# Side-chain recognition in a minibinder for a DUF1292 domain-containing protein

The target was a DUF1292 domain-containing protein.

Target sequence: MTEYSREDLKWTDSLRLAFGAHVELEEENGKSHPYDLLAEFEVKGQQYAVLRSSLRPYDEVELLRVLPGSEGQIMPELVTIDDDDEWENISELYDECTLPIDED

Starting binder sequence: PKKYYIKVDMSKINDSPEELIEKIEKVYEHIKQSSEENRGILISIFLYLVVMLITAIKNELENN

Predicted starting complex, target first:
Amino acid sequence: MTEYSREDLKWTDSLRLAFGAHVELEEENGKSHPYDLLAEFEVKGQQYAVLRSSLRPYDEVELLRVLPGSEGQIMPELVTIDDDDEWENISELYDECTLPIDED
Amino acid sequence: PKKYYIKVDMSKINDSPEELIEKIEKVYEHIKQSSEENRGILISIFLYLVVMLITAIKNELENN
Repeated sequence: MTEYSREDLKWTDSLRLAFGAHVELEEENGKSHPYDLLAEFEVKGQQYAVLRSSLRPYDEVELLRVLPGSEGQIMPELVTIDDDDEWENISELYDECTLPIDED
Repeated sequence: PKKYYIKVDMSKINDSPEELIEKIEKVYEHIKQSSEENRGILISIFLYLVVMLITAIKNELENN
């Protein structure tokens, strides 16, 4: 099992700075859908983004890995996390860092 | 894994050239302070902003 602590998560803002809090994501098939960019952060050298569909704002948020643009693409890529352990570990860490734990 | 790309409509750039220059400067500062692991992503964002700036300037010159 992978062990993470709150110190491993570092908040970033470069996607929001460049693209704003409302973005359209295009799939490889050319279809696009609007999303709200809720957060972006780095964990142990890997960049992540949390997005929510603007059309269905009550659906579960999407946790995606951010990668540099590939050949022929200037834009960063957002990719799904197929490794269930990675997805669970990063999602849990994000939740831990965004919830108020205690005010005392 | 499924891949997504941020869609940009180059005909509908909302930022002025001045606003884009400010964003470019901020991203450049992030690049200077970045780890090697994050630098590629920041460089991609920087290049995107430069393309947007060039396009915004061209649009202003063509509309004036």

All structures and binding effects here were computed rather than measured, and may be mistaken.

## 1. K2N

Binder Lys2 formed a salt bridge with target Glu27 and lay against target Thr80. Mutation to asparagine left predicted binding about the same, and the starting design remained the running best. The salt bridge disappeared while backbone hydrogen bonding to Thr80 survived, suggesting that the charge pair contributed little.

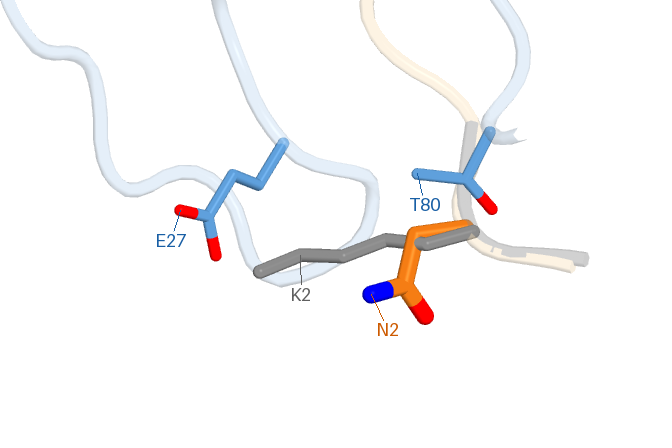
K2N, with the old side chain in gray, the new one in orange, and target Glu27 and Thr80 in blue. Each close-up shows one of several predicted models, with close polar atoms joined by dashes; the text goes by what most predictions agree on, which may be fewer bonds.

## 2. L42H

Leu42, in the binder's second helix, only grazed target Ser14. With histidine there, predicted binding was stronger, and the variant became the running best. His42 hydrogen-bonded to Ser14 and rested against target Thr12, while binder Val27 and His30 gained contacts from the first helix. A polar ring probably suited these hydroxyl-bearing target residues better than leucine, whose side chain cannot form hydrogen bonds.

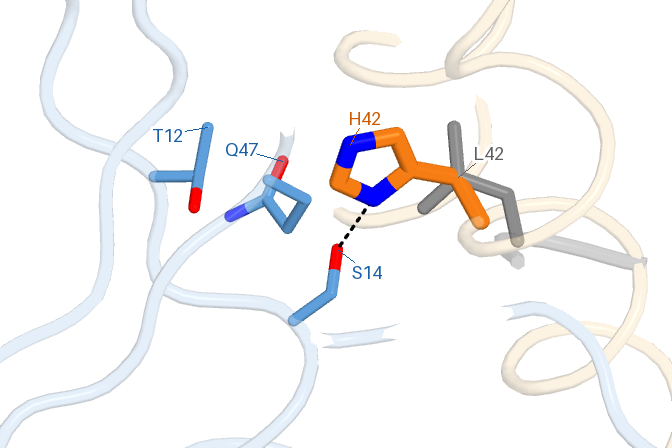
L42H beside target Thr12, Ser14 and Gln47.

## 3. N38A

Binder Asn38, near the start of the second helix, hydrogen-bonded to target Glu42 and Gln47 and touched Gln46. The alanine variant outperformed the running best in silico and replaced it. Ala38 kept only the packing against Glu42, so the contacts alone did not explain the gain. Possibly the asparagine's hydrogen bonds had not repaid the cost of stripping water from an amide and fitting it into a tight space.

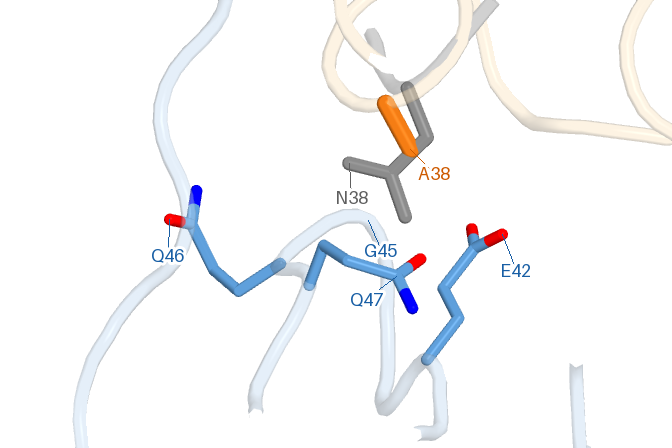
N38A with target Glu42, Gly45, Gln46 and Gln47.

## 4. K23I, G40S and H42L

Lys23, in the binder's first helix, lay against target Leu17 and bonded to its backbone. Binder Gly40 skimmed target Pro68, and binder His42 engaged target Thr12 and Ser14. Computed binding went down sharply, and the mutations were discarded. Ile23 touched target Ala18 instead, Ser40 added little, and Leu42 met Ser14 without a hydrogen bond. Undoing L42H probably contributed, although its share could not be separated.

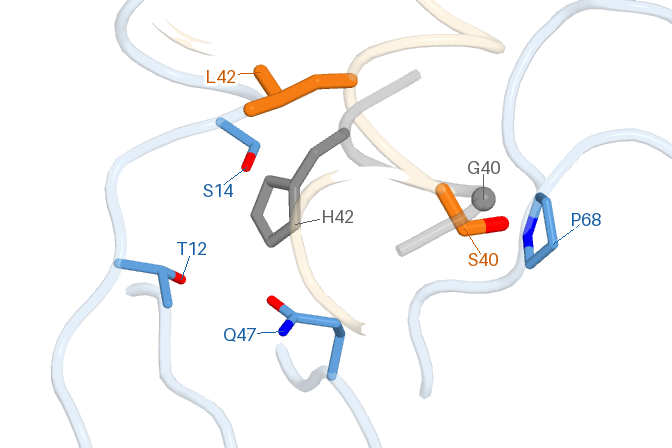
H42L and G40S with target Thr12, Ser14, Gln47 and Pro68.

## 5. A38Y

Tyrosine replaced binder Ala38, which sat against target Glu42. The modelled interface deteriorated greatly, so alanine stayed. Tyr38 reached target Gly45 as well as Glu42, but binder Ser35 lost its hydrogen bond to Glu42, and binder His30 its bond to the backbone of target Asp13. The ring was probably too large, consistent with the earlier preference for alanine over asparagine.

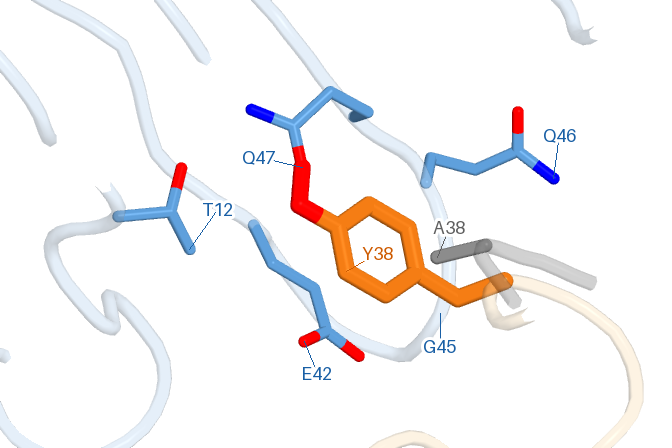
A38Y among target Thr12, Glu42, Gly45, Gln46 and Gln47.

## 6. Y5K

Tyr5, in the binder's strand, paired its backbone with target Glu26 and leaned on target Glu77. The predicted effect of lysine was roughly neutral, and it was not adopted. Packing against Glu77 was lost, as was that residue's salt bridge to binder Lys3. The backbone pairing persisted and seemed to matter more than the side chain.

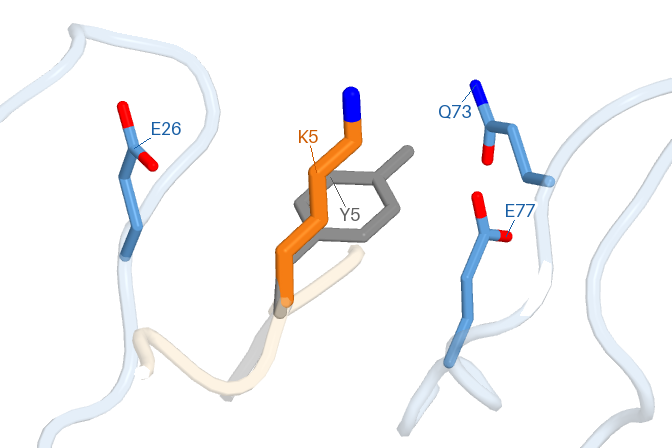
Y5K near target Glu26, Gln73 and Glu77.

## 7. A38R, S44T and I45L

Along the binder's second helix, Ala38 touched target Glu42, Ser44 brushed target Pro68, Gly69 and Ile74, and Ile45 rested on target Ser14 and Leu15. Predicted binding was much weaker, and the running best stood. Arg38 gained a salt bridge to Glu42, Thr44 settled against Ile74, and Leu45 added target Phe19 and Pro76. However, binder Ser35 and His30 lost the same hydrogen bonds as with A38Y, making bulk at position 38 a plausible but unisolated cause.

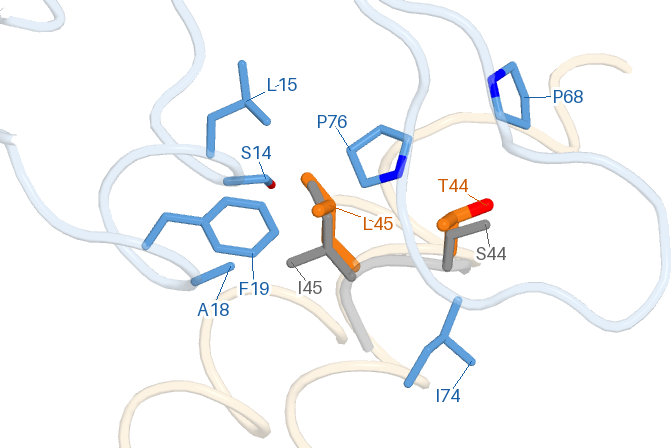
I45L and S44T with target Ser14, Leu15, Ala18, Phe19, Pro68, Ile74 and Pro76.

## 8. L49Y

Leu49, farther along the binder's second helix, made a nonpolar contact with target Ala18. The tyrosine variant underperformed badly in silico and was dropped. Tyr49 hydrogen-bonded to the backbone of target Leu17 and Ala18, while binder Lys23 lost its hold on Leu17. The larger side chain may have gained its bonds by displacing a neighbour.

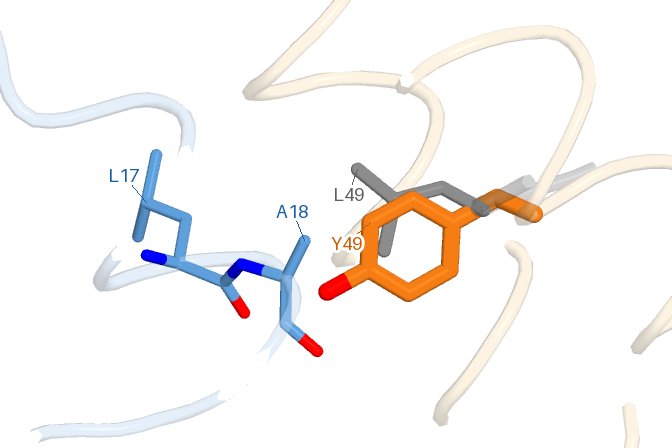
L49Y beside target Leu17 and Ala18.

## 9. I41A

Binder Ile41, also in the second helix, spanned target Gln47, Val66, Leu67 and Pro68. Computed binding went up with alanine, and I41A joined the running best. Ala41 retained only Gln47 and Val66, but binder Ala38 gained a backbone hydrogen bond with target Gly45 and contact with target Gln46. Removing bulk probably let this end of the helix settle closer.

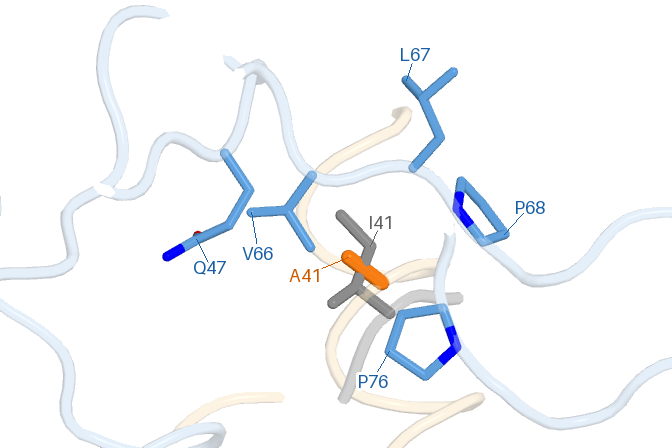
I41A facing target Gln47, Val66, Leu67, Pro68 and Pro76.

## 10. S34R

Ser34, in the loop between the binder's helices, had only marginal contact with target Glu42. Arginine had a negative predicted effect and was not kept. It formed a salt bridge with Glu42, but binder Ser35 lost its hydrogen bonding to that residue. The new charge pair apparently competed with a more useful arrangement.

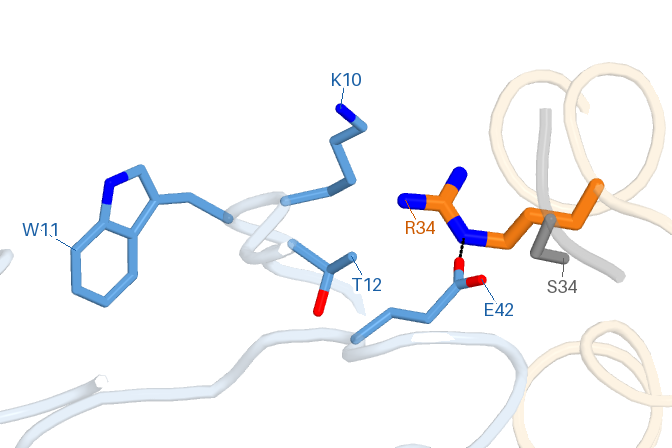
S34R with target Lys10, Trp11, Thr12 and Glu42.

## 11. G40L

Gly40, in the binder's second helix, scarcely reached target Pro68. With leucine, the modelled interface was about as good as before, and glycine was retained. Leu40 lay against Pro68, while binder Ser44 exchanged target Pro76 for Pro68. There seemed to be room for a side chain, but little reward for filling it.

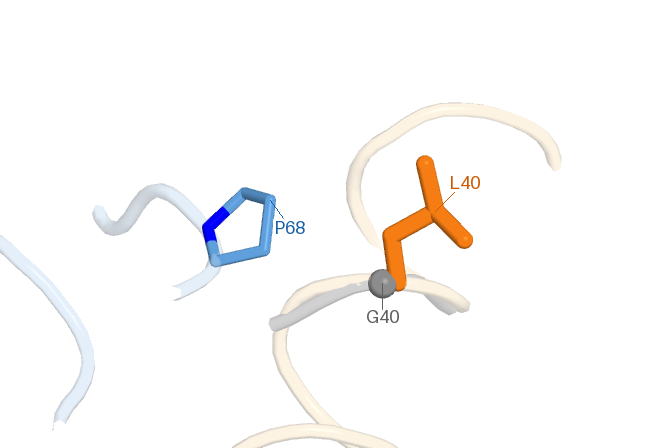
G40L next to target Pro68.

## 12. L49D

Aspartate replaced binder Leu49 at its contact with target Ala18. Predicted binding was far weaker, so leucine stayed. Asp49 still touched Ala18, but probably paid heavily for holding a charge against a nonpolar surface. Together with L49Y, this suggested a need for a hydrophobic side chain of moderate size.

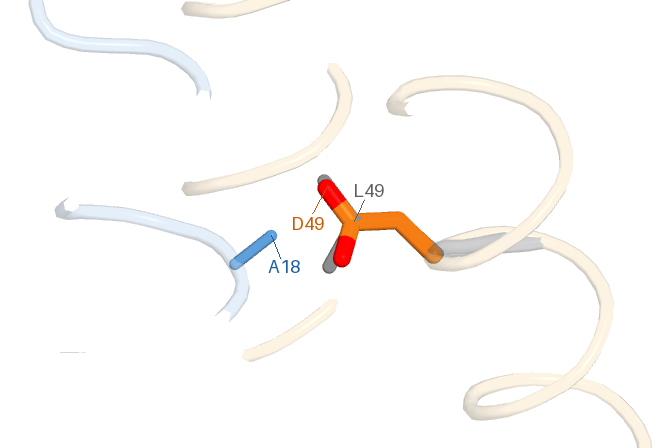
L49D next to target Ala18.

## 13. I13P, E36G and E37S

In the binder's loops, Ile13 had no lasting target contact and Glu36 touched target Gly45. Binder Glu37, opening the second helix, bonded to Gly45 through its backbone and contacted target Leu67 and Pro68. The modelled interface improved, and all three mutations were carried forward.

Pro13 remained off the interface, Gly36 hardly met Gly45, and Ser37 kept only the backbone bond. Binder Val8 and Met10 gained contact with target Met75. Removing negative charges may have eased repulsion from this acidic target, and proline and glycine may have favored useful loop shapes, but no single mutation could be credited.

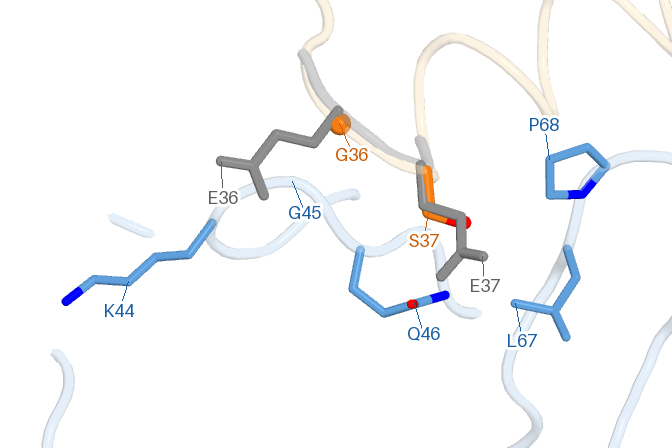
E37S and E36G with target Lys44, Gly45, Gln46, Leu67 and Pro68.

## 14. H30R

His30, in the binder's first helix, touched target Thr12 and hydrogen-bonded to target Asp13. Computed binding held about level with arginine, leaving the running best unchanged. Arg30 kept the Thr12 contact without the bonds to Asp13, which therefore appeared dispensable.

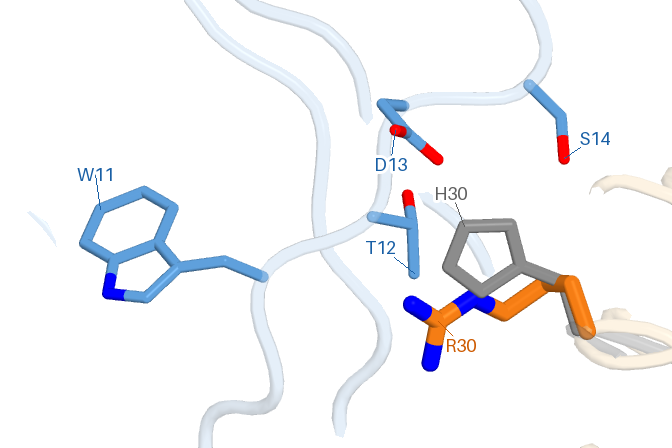
H30R alongside target Trp11, Thr12, Asp13 and Ser14.

## 15. P1I, Y5L and A41R

Binder Pro1 lightly touched target Thr80 and Asp82, binder Tyr5 engaged target Glu26 and Glu77, and binder Ala41 sat against target Gln47 and Val66. The predicted effect was strongly negative, and none of the mutations was kept. Ile1 contacted Asp82, and Leu5 gave up a hydrogen bond to Glu77. Arg41 bonded to target Gln46 and the Val66 backbone, while binder Ser35 lost its bonds to target Glu42. Crowding at position 41 would fit the I41A result, though the other mutations may have contributed.

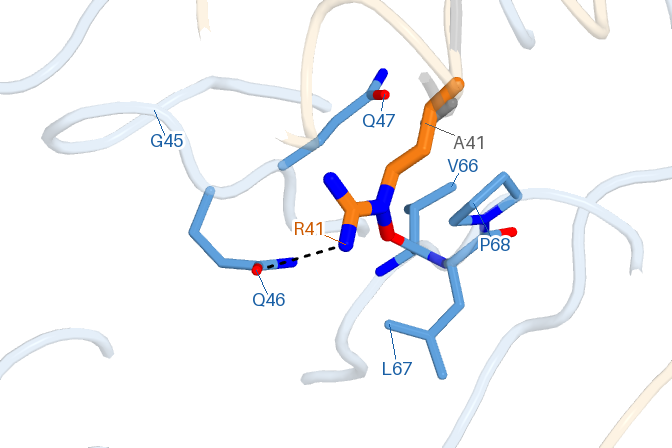
A41R among target Gly45, Gln46, Gln47, Val66, Leu67 and Pro68.

## 16. G36Q

Gly36, in the loop before the binder's second helix, made glancing contact with target Gly45. Glutamine underperformed in silico and was set aside. It found no stable target partner, and the backbone-to-backbone bond between binder Ser37 and Gly45 gave way to a different hydrogen bond. Glycine probably allowed a turn that other residues adopt less easily.

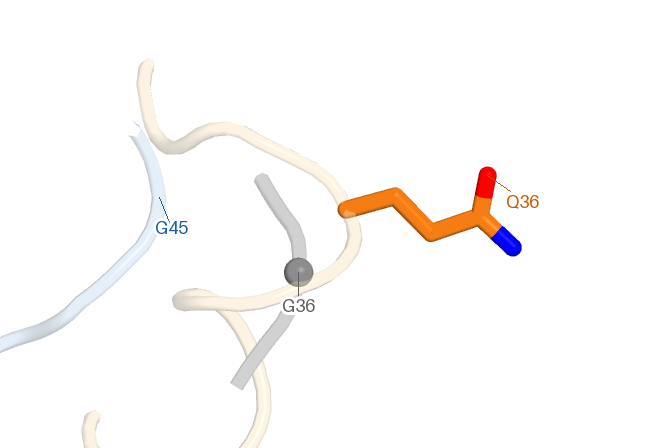
G36Q near target Gly45.

## 17. A41T

Threonine replaced binder Ala41 against target Gln47 and Val66. Predicted binding was essentially unchanged, and alanine remained. Thr41 preserved both contacts and added a hydrogen bond to the Val66 backbone, while binder Ser44 lost contact with target Pro76. The bond may have offset the cost of modest extra bulk.

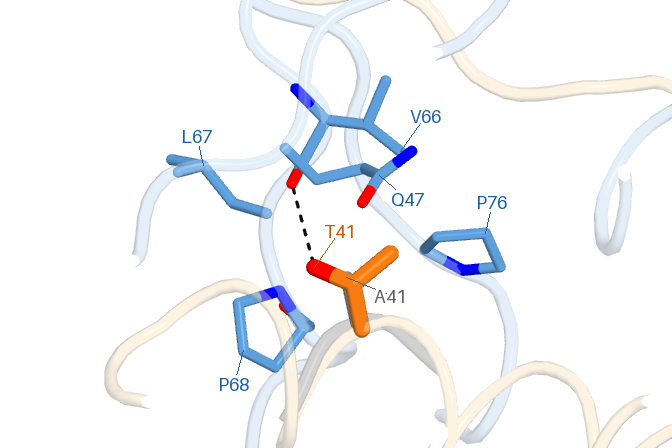
A41T facing target Gln47, Val66, Leu67, Pro68 and Pro76.

## 18. V8S, S37E and H42L

Val8, in the loop after the binder's strand, rested on target Phe19 and Met75. Binder Ser37 bonded to target Gly45, and binder His42 to target Ser14 and Gln47. Computed binding went down, and the variant was rejected. Ser8 and Leu42 kept only faint contacts, whereas Glu37 reached target Leu67 and Pro68 again. Lost nonpolar packing, lost hydrogen bonds and restored negative charge could each have played a part.

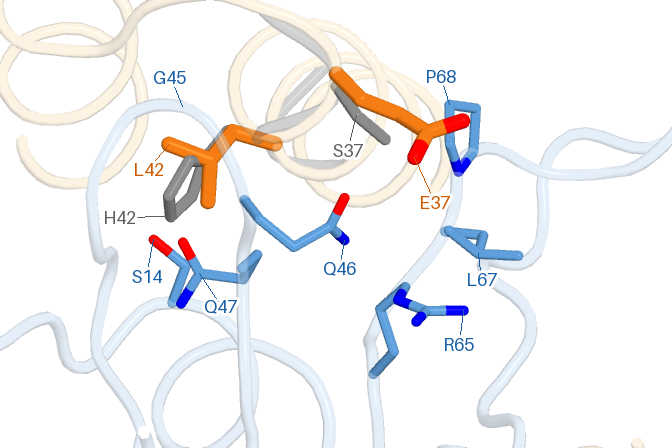
S37E and H42L with target Ser14, Gly45, Gln46, Gln47, Arg65, Leu67 and Pro68.

## 19. S35Y

Binder Ser35, in the loop between the helices, hydrogen-bonded to target Glu42 through both backbone and side chain. The tyrosine variant roughly matched the running best in silico and was not adopted. Tyr35 instead lay against target Lys44 and Gly45 and bonded to the Gly45 backbone, which perhaps compensated for releasing Glu42.

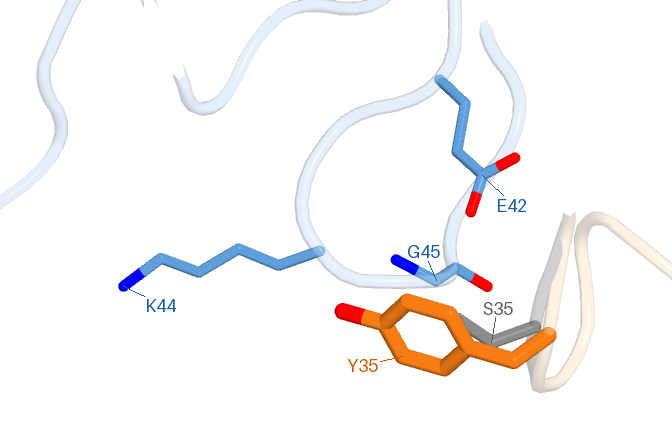
S35Y beside target Glu42, Lys44 and Gly45.

## The overall best and what the predictions favored

Variant 13 was the overall best, with predicted binding far stronger than that of the starting design. It carried I13P, E36G, E37S, N38A, I41A and L42H, and its interface was modelled with confidence.

Final binder sequence: PKKYYIKVDMSKPNDSPEELIEKIEKVYEHIKQSSGSARGAHISIFLYLVVMLITAIKNELENN

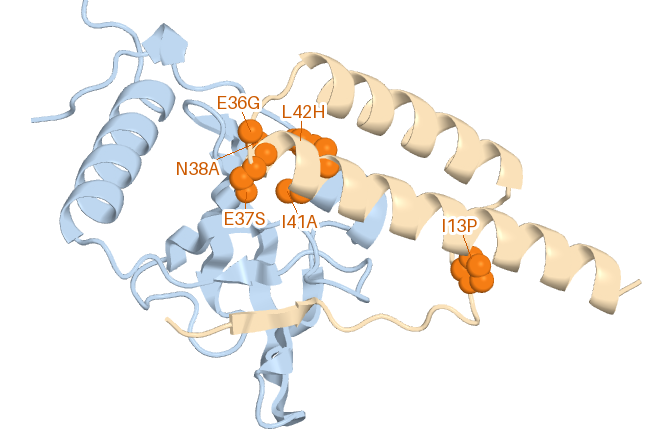
The whole final complex, with the target in pale blue, the binder in pale orange, and side chains that differ from the start as orange spheres.

The predictions favored a binder whose strand and flanking residues paired with the target's backbone: binder Lys2, Tyr4, Tyr5 and Lys7 with target Thr80, Leu78, Glu26 and Glu24, respectively. Side chains at binder positions 2 and 5 tolerated change. Nonpolar and aromatic binder residues, including Ile6, Val8, Met10, Ile45, Leu47, Tyr48 and Leu49, covered the target surface around Leu15, Ala18, Phe19, Ile74 and Met75. Of these, only position 49 was varied alone, and it strongly preferred leucine to tyrosine or aspartate.

Around the start of the binder's second helix, the predictions favored small residues: glycine at 36, alanine at 38, and alanine or threonine at 41. Position 42 did better with histidine, which could hydrogen-bond to target Ser14 and Gln47. The features to avoid were bulk at binder position 38 and probably 41, arginine at 34, and a negative charge or large polar ring at 49. A close fit generally served predicted binding better than extra contacts made at a neighbour's expense.